The target is a Ras-associating domain-containing protein from Ecdysozoa, and the sequence used here may cover just one of its domains.

Target sequence: MELKVYVDNLPRLISGINRRTTCQEVIYALAHATGKTGRFVLVEKWRTSERSLAPHDKPLELLLKWGEYAQDVQFVLRCLGEHRAPSRASDETNDVPGAGGSAF

Starting antibody Fv: VH: QVQLVQSGGEVKKPGASVKVSCKASGYTSTNYTISWVRQAPGQGLEWMGWINLSYGISNYEQKFQGRVTMTTDTSTGTAYMELRSLTSDDTAVYYCARRIIRRISPDSDTETTVWGQGTTVTVSS VL: DIQLTQSPDSLAVSLGERATINCKSSQSLYDSRLKKNVLAWYQQKPGQPPKLLIYWASNRASGVPDRFSGSGSGTDFTLTISSLQAEDVAVYYCQQQAPITSTFGGGTKVDIK

Predicted structure:
Amino acid sequence: MELKVYVDNLPRLISGINRRTTCQEVIYALAHATGKTGRFVLVEKWRTSERSLAPHDKPLELLLKWGEYAQDVQFVLRCLGEHRAPSRASDETNDVPGAGGSAF
Amino acid sequence: QVQLVQSGGEVKKPGASVKVSCKASGYTSTNYTISWVRQAPGQGLEWMGWINLSYGISNYEQKFQGRVTMTTDTSTGTAYMELRSLTSDDTAVYYCARRIIRRISPDSDTETTVWGQGTTVTVSS
Amino acid sequence: DIQLTQSPDSLAVSLGERATINCKSSQSLYDSRLKKNVLAWYQQKPGQPPKLLIYWASNRASGVPDRFSGSGSGTDFTLTISSLQAEDVAVYYCQQQAPITSTFGGGTKVDIK
């Protein structure tokens, strides 16, 4: 199963998703595919309303709760802080302030 | 613009199964939800459930749970509804429907609902 | 499950007069995520699929004449036809459109007196 997630305003499709797949796993897959580092969160969007998702939230279970309205829900990968630095970035730039996202 | 075309009517015996198809035309994306609704002769509308074509997630009305299966073929944009263990109480017209909600401003939406033409299923001995 | 009760079951109204149809829900239809009362009204003529008239309690669908209006919130909703026309003879249904499950009201048959 594929999940659509927006990264830098561009849609990306993530394969191999099932009902047990967590937001943390989605973030890891996107970071690996895009080469991004830092702290990230998935954001659930409906119209102009947004909510940050916890790492343990499960995107397909969230879509089940949206029911017939799932077609209008978007997921967005959002950076919670500083952009990655070039060399040794994991030592110096690893944390963004105050958010429930996943670091990597 | 968007049209939903359903498979033809069927006559079934009690205990059989029926599978109704619903195909979108007019070049639509597959990220949408199809609802299934039936109407027995002379009776009101009865919601059966929905399925999302992209994610394959679905939910059924409790009275149909265990007897109904909704599936999709995303390559053709077709939704299917299968009802098993038919009785005469299942004689009805079966509709598929799609709600289309479009945002026209930050605070305003427009909605249309597209219905298939209906599929008559007759269950008789 | 959310139950919808329509009243009356049938209604006879003279041409040009007002027709009023009520729909009562067993639970509030205000959805806090959508910020909408998730109720729709449909018109159905014999041998045809239903036609959407009103969505989100009060919004008129495209191509629906101005004489149709929806009102209400929470548990009590009304469809009003301000000046009944001959082509308005039909059965009218309310539908609650909560995210996970849906139900229809029992229908109201409208005839010309």
């Amino acid at each position: 199963m594929e999940l659509k997630v927006y990264v830098d305003n561009l849609p990306r499709l993530i394969s191999g998703i099932n009902r047990r797949t967590t937001c943390q796993e989605v973030i890891y897959a996107l970071a690996h595919a895009t080469g991004k580092t830092g702290r990230f969160v998935l954001v659930e969007k409906w119209r102009t309303s947004e909510r940050s998702l916890a790492p343990h939230d499960k995107p397909l279970e969230l879509l089940l709760k949206w029911g017939e309205y799932a077609q209008d829900v978007q997921f967005v990968l959002r950076c919670l802080g500083e952009h990655r630095a070039p060399s040794r970035a994991s030592d110096e730039t690893n944390d963004v302030p105050g958010a429930g996202g996943s670091a990597f | 613009q968007v049209q939903l075309v359903q498979s033809g009517g069927e006559v079934k015996k009690p205990g059989a199964s029926v599978k109704v198809s619903c195909k979108a035309s007019g070049y639509t994306s597959t990220n949408y939800t199809i609802s299934w609704v039936r109407q027995a002769p002379g009776q009101g509308l009865e919601w059966m459930g929905w399925i999302n074509l992209s994610y394959g997630i679905s939910n059924y009305e409790q009275k149909f749970q265990g007897r109904v299966t909704m599936t999709t073929d995303t390559s053709t944009g077709t939704a299917y509804m299968e009802l098993r263990s038919l009785t005469s109480d299942d004689t009805a017209v079966y509709y598929c429907a799609r709600r289309i909600i479009r945002r026209i401003s930050p605070d305003s939406d427009t909605e249309t609902t597209v219905w298939g033409q209906g599929t008559t299923v007759t269950v008789s001995s | 499950d959310i139950q919808l009760t329509q009243s009356p079951d049938s209604l006879a109204v003279s041409l040009g007069e007002r027709a009023t149809i009520n729909c009562k829900s067993s639970q509030s239809l205000y959805d806090s995520r959508l910020k909408k009362n998730v109720l729709a009204w449909y018109q159905q003529k014999p041998g045809q699929p239903p036609k959407l008239l009103i969505y989100w309690a009060s919004n008129r669908a495209s191509g629906v004449p101005d004489r149709f209006s929806g009102s209400g919130s929470g548990t009590d909703f009304t469809l009003t036809i301000s000046s009944l026309q001959a082509e308005d003879v039909a059965v009218y249904y309310c539908q609650q459109q909560a995210p996970i499950t849906s139900t229809f009201g029992g229908g109201t048959k409208v005839d010309i007196k």

The site centers on a loop, Gly67 to Tyr69, flanked by helical residues that include Leu60, Leu63, Leu64, Lys65, Trp66 and Gln71. Strand residues Met1 to Lys4 and the region around Trp46 and Arg47 complete it. Antibody residues carry H: or L: for the heavy or light chain and are numbered sequentially along each; residues without a prefix are the target's.

All structures and binding effects described here are computed, not measured. Each mutant is built on and compared with the baseline, the best design up to that point.

Benchmarked against the starting design, H:Tyr32Ala + L:Arg33Ser ranks lower for predicted binding. Serine gives up the arginine's hydrogen bond to the Lys65 backbone and its contact with Trp66, while alanine loses the tyrosine's light touch on Gln71. Both short side chains probably fall out of reach, though their effects cannot be separated.

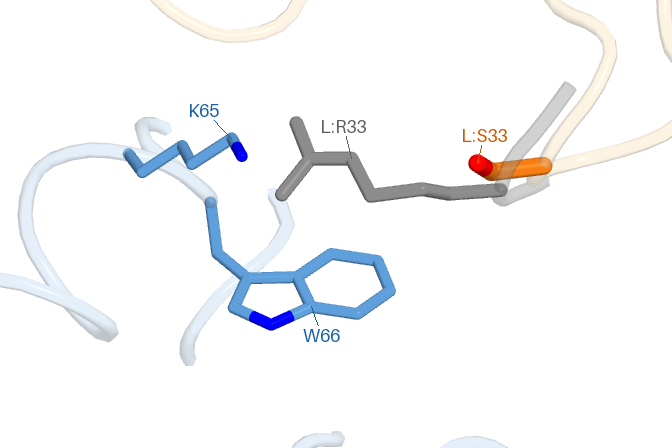
L:Arg33Ser beside Lys65 and Trp66, with the old side chain in gray, the new one in orange and target residues in blue. These views use one predicted model apiece and draw its polar contacts as dashes; the description keeps to bonds found in a majority of the models.

For H:Asn52Tyr, the computed call on binding is favorable. The asparagine in CDR-H2 only grazes Gln71, whereas tyrosine lies against both Ala70 and Gln71, and nearby H:Trp50 gains contact with Leu64. The broad ring likely covers surface that asparagine leaves open. This mutant becomes the baseline.

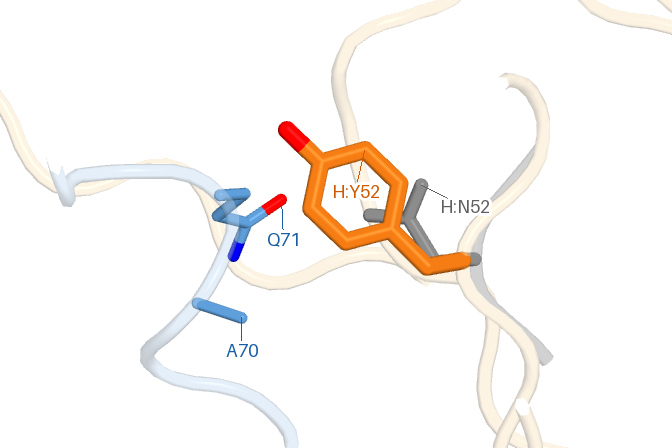
H:Asn52Tyr with Ala70 and Gln71.

Per the model, H:Arg98Gly + H:Pro106Val probably lowers affinity. The original CDR-H3 residues merely brush Gln71 and Thr48, respectively, and their replacements make no lasting contact. Neighboring H:Arg99, however, trades its Glu68 salt bridge for one with Asp72 and loses its hydrogen bond to Tyr69. Adding a glycine and removing a proline may loosen the loop. The baseline stays.

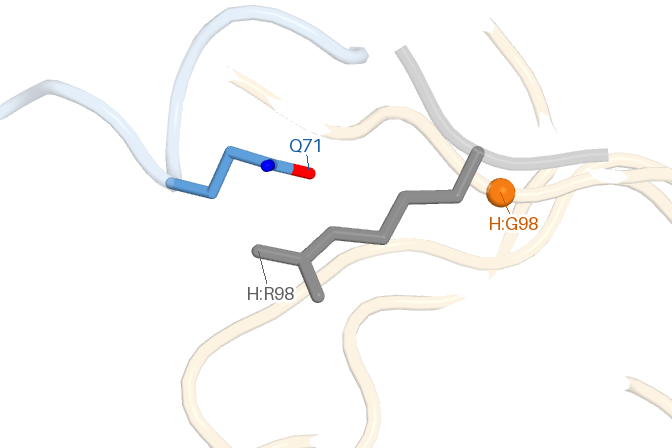
H:Arg98Gly with Gln71.

H:Ile57Asp + H:Arg103Lys is predicted to be strongly affinity-lowering. The isoleucine in CDR-H2 rests on Leu63 and Leu64; aspartate keeps Leu64 and forms a salt bridge with Arg19, but loses Leu63. In CDR-H3, lysine drops the arginine's contact with Arg47. A plausible cost is placing a charge against the leucines, which the new salt bridge may not repay. Neither substitution is kept.

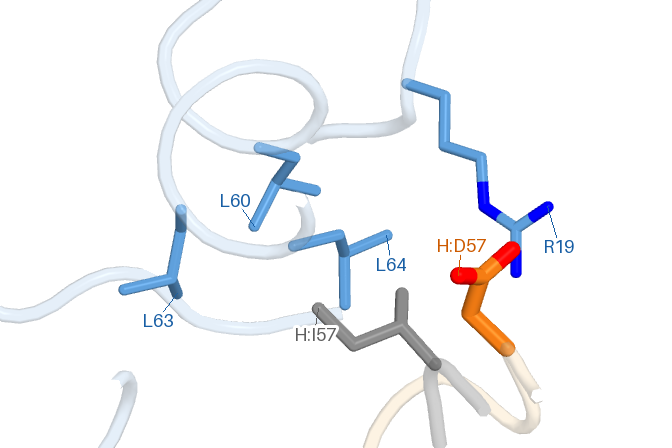
H:Ile57Asp with Arg19, Leu60, Leu63 and Leu64.

Against the baseline, H:Ile101Ser + H:Glu111Met ranks higher for modelled binding. The isoleucine touches Arg47 and Tyr69 and hydrogen-bonds to Arg47 through its backbone, while serine only skims Asp72. Position 111, also in CDR-H3, has no stable target contact with either side chain, and H:Arg99 loses its bond to Tyr69. These contacts do not explain the gain. Both substitutions enter the baseline.

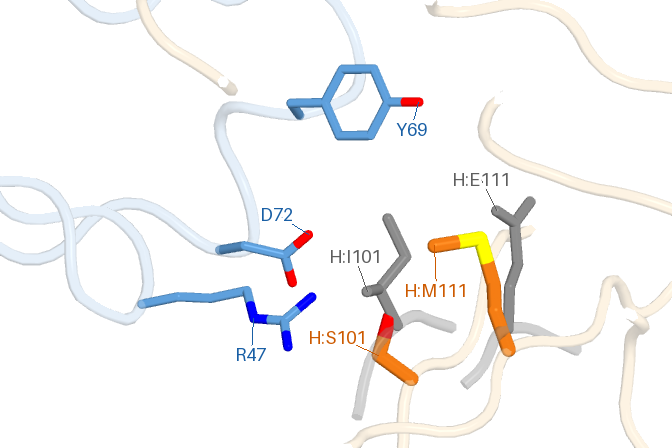
H:Ile101Ser + H:Glu111Met with Arg47, Tyr69 and Asp72.

The predicted effect of H:Trp50Arg + H:Asp109Gln on binding is highly unfavorable. Tryptophan spans Leu64, Gly67 and Glu68, of which arginine retains only Gly67. In CDR-H3, neutral glutamine cannot reproduce the aspartate's salt bridge with Arg47. H:Thr33 also loses its hold on Glu68 and its backbone bond to Gln71. Losing the broad aromatic face, the charge pair or both could account for the drop, and the baseline is unchanged.

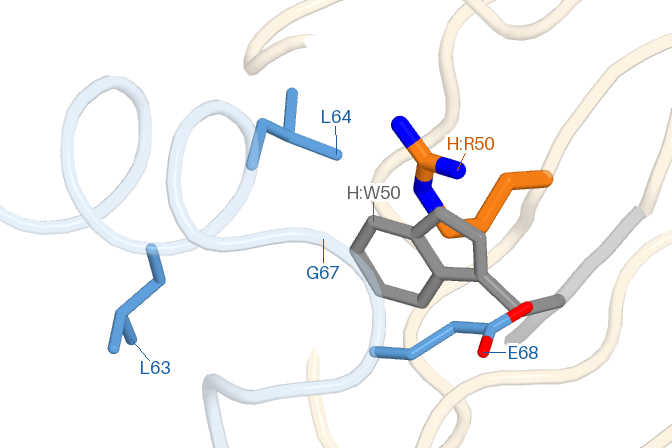
H:Trp50Arg with Leu63, Leu64, Gly67 and Glu68.

According to the model, H:Ser35His + H:Arg99Lys probably lowers affinity by a wide margin. Histidine preserves the serine's hydrogen bond from CDR-H1 to Glu68 and presses against that residue, but framework H:Trp47 loses its own bond to it. Arginine bonds to the Glu68 backbone, lies along Tyr69 and bonds to Gln71 through its own backbone; lysine only brushes them. Histidine may crowd Glu68, and lysine's charge may be no substitute for arginine's flat guanidinium group. Both are dropped.

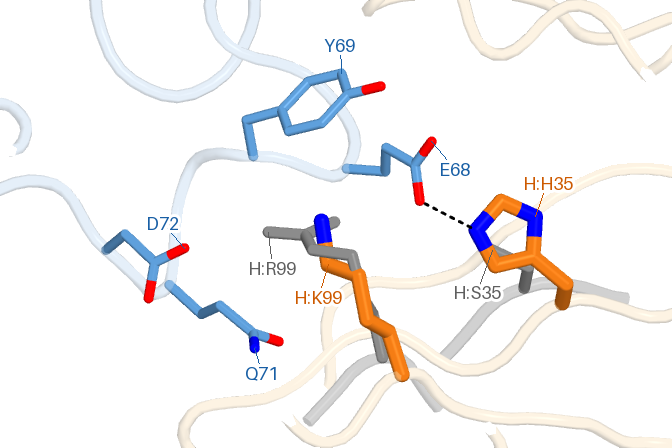
H:Ser35His + H:Arg99Lys with Glu68, Tyr69, Gln71 and Asp72.

H:Thr33Val + L:Leu34Ile is predicted to be affinity-enhancing. Valine, shaped much like threonine, keeps the contact with Glu68 and the backbone bond to Gln71, but lacks the hydroxyl's bonds to those residues. In CDR-L1, isoleucine stays against Trp46 and Tyr69 and leaves Trp66. Since contacts are only lost, the reason is unclear, although a hydroxyl can cost more to strip of water than its bonds return. The pair is carried forward.

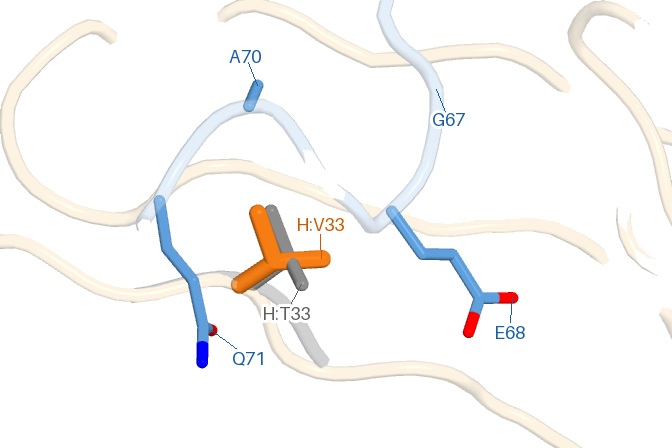
H:Thr33Val with Gly67, Glu68, Ala70 and Gln71.

Compared with this baseline, H:Tyr52Leu ranks lower for computed binding. Leucine still meets Gln71 but, like the original asparagine, misses Ala70. This suggests that the position benefits from the ring's reach and flat shape, beyond simple hydrophobicity. Tyrosine stays.

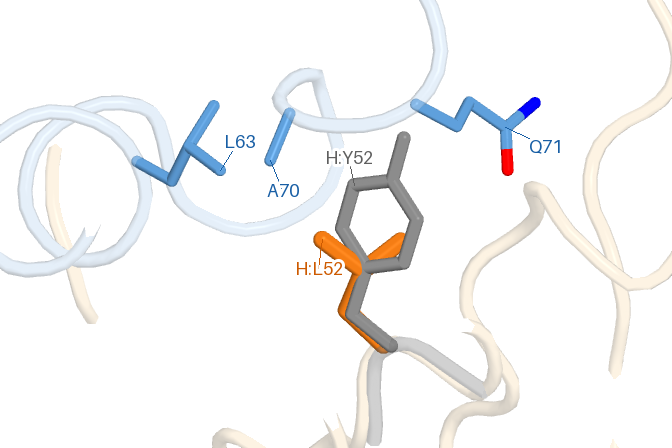
H:Tyr52Leu with Leu63, Ala70 and Gln71.

For H:Tyr32Phe, the predicted call on binding is neutral. The tyrosine in CDR-H1 now leans on Gln71, and phenylalanine touches it more lightly. The hydroxyl makes no hydrogen bond to the target and appears dispensable. With nothing gained, the baseline stands.

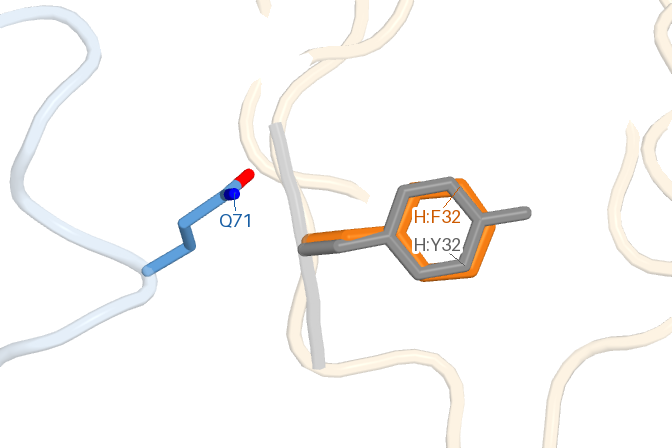
H:Tyr32Phe with Gln71.

Per the model, H:Tyr55Phe + L:Gln97Asn probably reduces affinity. Phenylalanine occupies the same hydrophobic patch as the CDR-H2 tyrosine, formed by Met1, Leu3, Leu60 and Leu63, but cannot hydrogen-bond to the Lys4 backbone. In CDR-L3, asparagine keeps the glutamine's bond to Glu68 and adds close contact. The missing hydroxyl is the likelier cause, though this pair alone cannot establish that. Neither is retained.

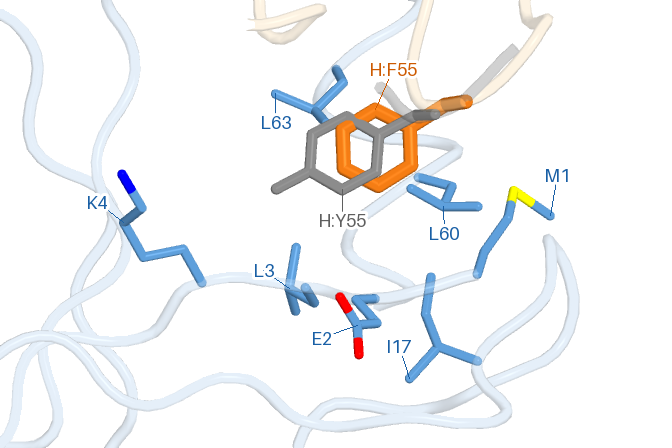
H:Tyr55Phe with Met1 through Lys4, Ile17, Leu60 and Leu63.

H:Tyr32Phe + H:Tyr55Phe is modelled as affinity-lowering. Position 32 again eases away from Gln71, and position 55 loses the Lys4 bond, this time picking up Ile17. Because H:Tyr32Phe alone is neutral, the decline points to H:Tyr55Phe; extra nonpolar contact apparently does not replace the hydrogen bond. Both tyrosines remain.

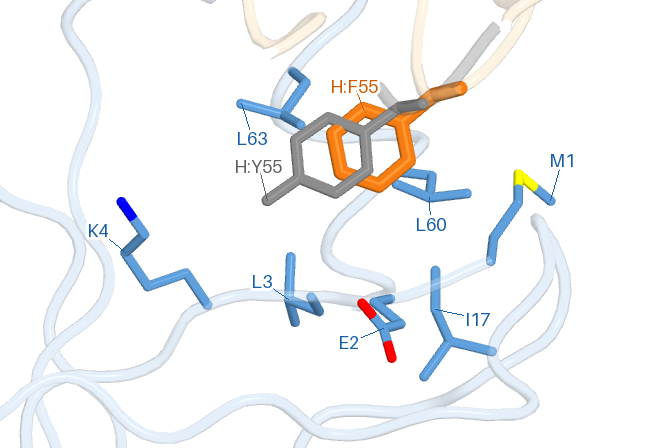
H:Tyr55Phe with Met1 through Lys4, Ile17, Leu60 and Leu63.

Benchmarked against the baseline, H:Tyr32Phe + L:Arg33Lys ranks about equally for predicted binding. Phenylalanine again just grazes Gln71. Lysine loses the arginine's bond to the Lys65 backbone but, unlike the earlier serine, still lies against Trp66. A long side chain at this CDR-L1 position may matter more than that bond, although new contacts from L:Pro99 to Trp66 and Gly67 could be compensating. The baseline is kept.

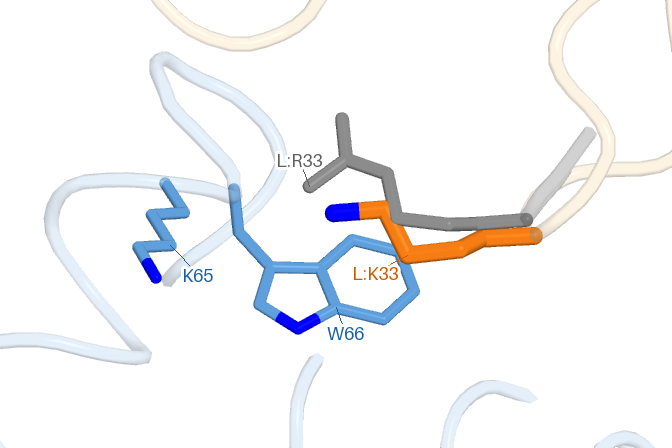
L:Arg33Lys with Lys65 and Trp66.

For H:Tyr55Phe + L:Arg33Lys, the computed effect on binding is unfavorable. Both side chains keep their nonpolar contacts and lose their bonds to the target backbone, at Lys4 and Lys65 respectively. The lysine is tolerated in the previous mutant, while every mutant carrying H:Tyr55Phe declines, which again implicates the tyrosine's hydroxyl. The baseline does not change.

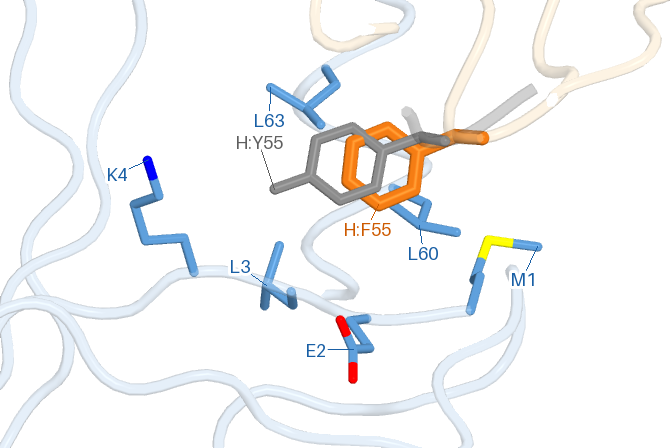
H:Tyr55Phe with Met1 through Lys4, Leu60 and Leu63.

By the model's estimate, H:Tyr55Gln + H:Arg99Asn probably lowers affinity sharply. The mutant cannot be placed reliably on the target, so its contacts are unknown. It removes both the ring that fills the hydrophobic patch and the arginine that lies on Tyr69 and, in this baseline, pairs with Asp72. Smaller amides likely fill these roles poorly, but their shares of the loss are unresolved. Neither is adopted.

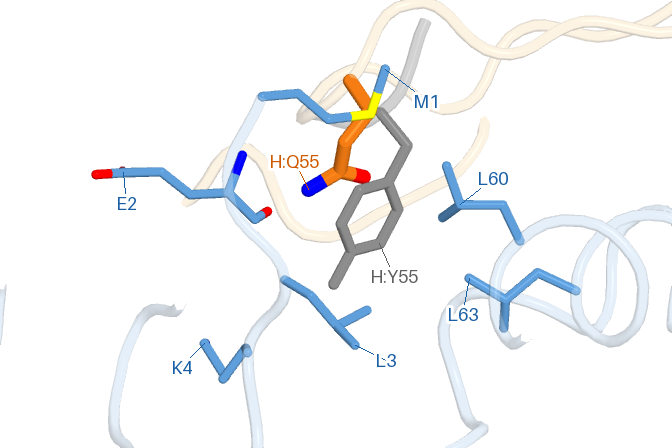
H:Tyr55Gln laid onto the baseline's pose, with Met1 through Lys4, Leu60 and Leu63.

The best design overall carries H:Thr33Val + H:Asn52Tyr + H:Ile101Ser + H:Glu111Met + L:Leu34Ile. Its predicted binding is far better than that of the starting design, and its interface is modelled with confidence.

Final antibody Fv: VH: QVQLVQSGGEVKKPGASVKVSCKASGYTSTNYVISWVRQAPGQGLEWMGWIYLSYGISNYEQKFQGRVTMTTDTSTGTAYMELRSLTSDDTAVYYCARRISRRISPDSDTMTTVWGQGTTVTVSS VL: DIQLTQSPDSLAVSLGERATINCKSSQSLYDSRIKKNVLAWYQQKPGQPPKLLIYWASNRASGVPDRFSGSGSGTDFTLTISSLQAEDVAVYYCQQQAPITSTFGGGTKVDIK

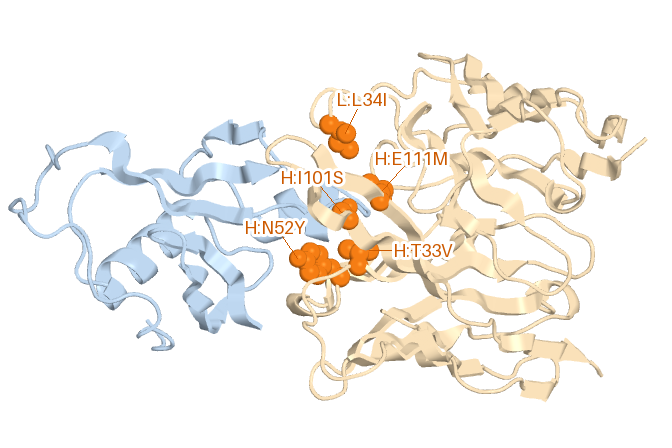
The whole final complex, with the target in pale blue, the antibody in pale orange and side chains that differ from the start as orange spheres.

Against this target, the predictions favor large, mostly nonpolar side chains across CDR-H2. The clearest cases are H:Tyr52, covering Ala70 and Gln71, and H:Tyr55, whose ring sits among Met1, Leu3, Leu60 and Leu63 while its hydroxyl bonds to the Lys4 backbone. H:Trp50 and H:Ile57 extend the coverage over the leucines, though the evidence for them comes from paired substitutions.

At the central loop, the favored design gives Glu68 neutral hydrogen-bond donors in H:Ser35, H:Trp47 and L:Gln97, with H:Val33 alongside. H:Arg99 meets Tyr69 and Asp72, while Arg47 pairs with H:Asp109 and, in the final model, bonds to H:Ser101. L:Ile34 and L:Trp56 supply nonpolar surface to Trp46 and Tyr69. Phenylalanine is tolerated at H:32, as is lysine at L:33.

The predictions argue against removing the ring at H:52 or the hydroxyl at H:55. With less certainty about individual causes, they also disfavor charges at H:50 or H:57, added bulk at H:35, replacing H:Arg99, neutralizing H:Asp109, truncating H:32 and L:33 together, and substitutions likely to loosen CDR-H3.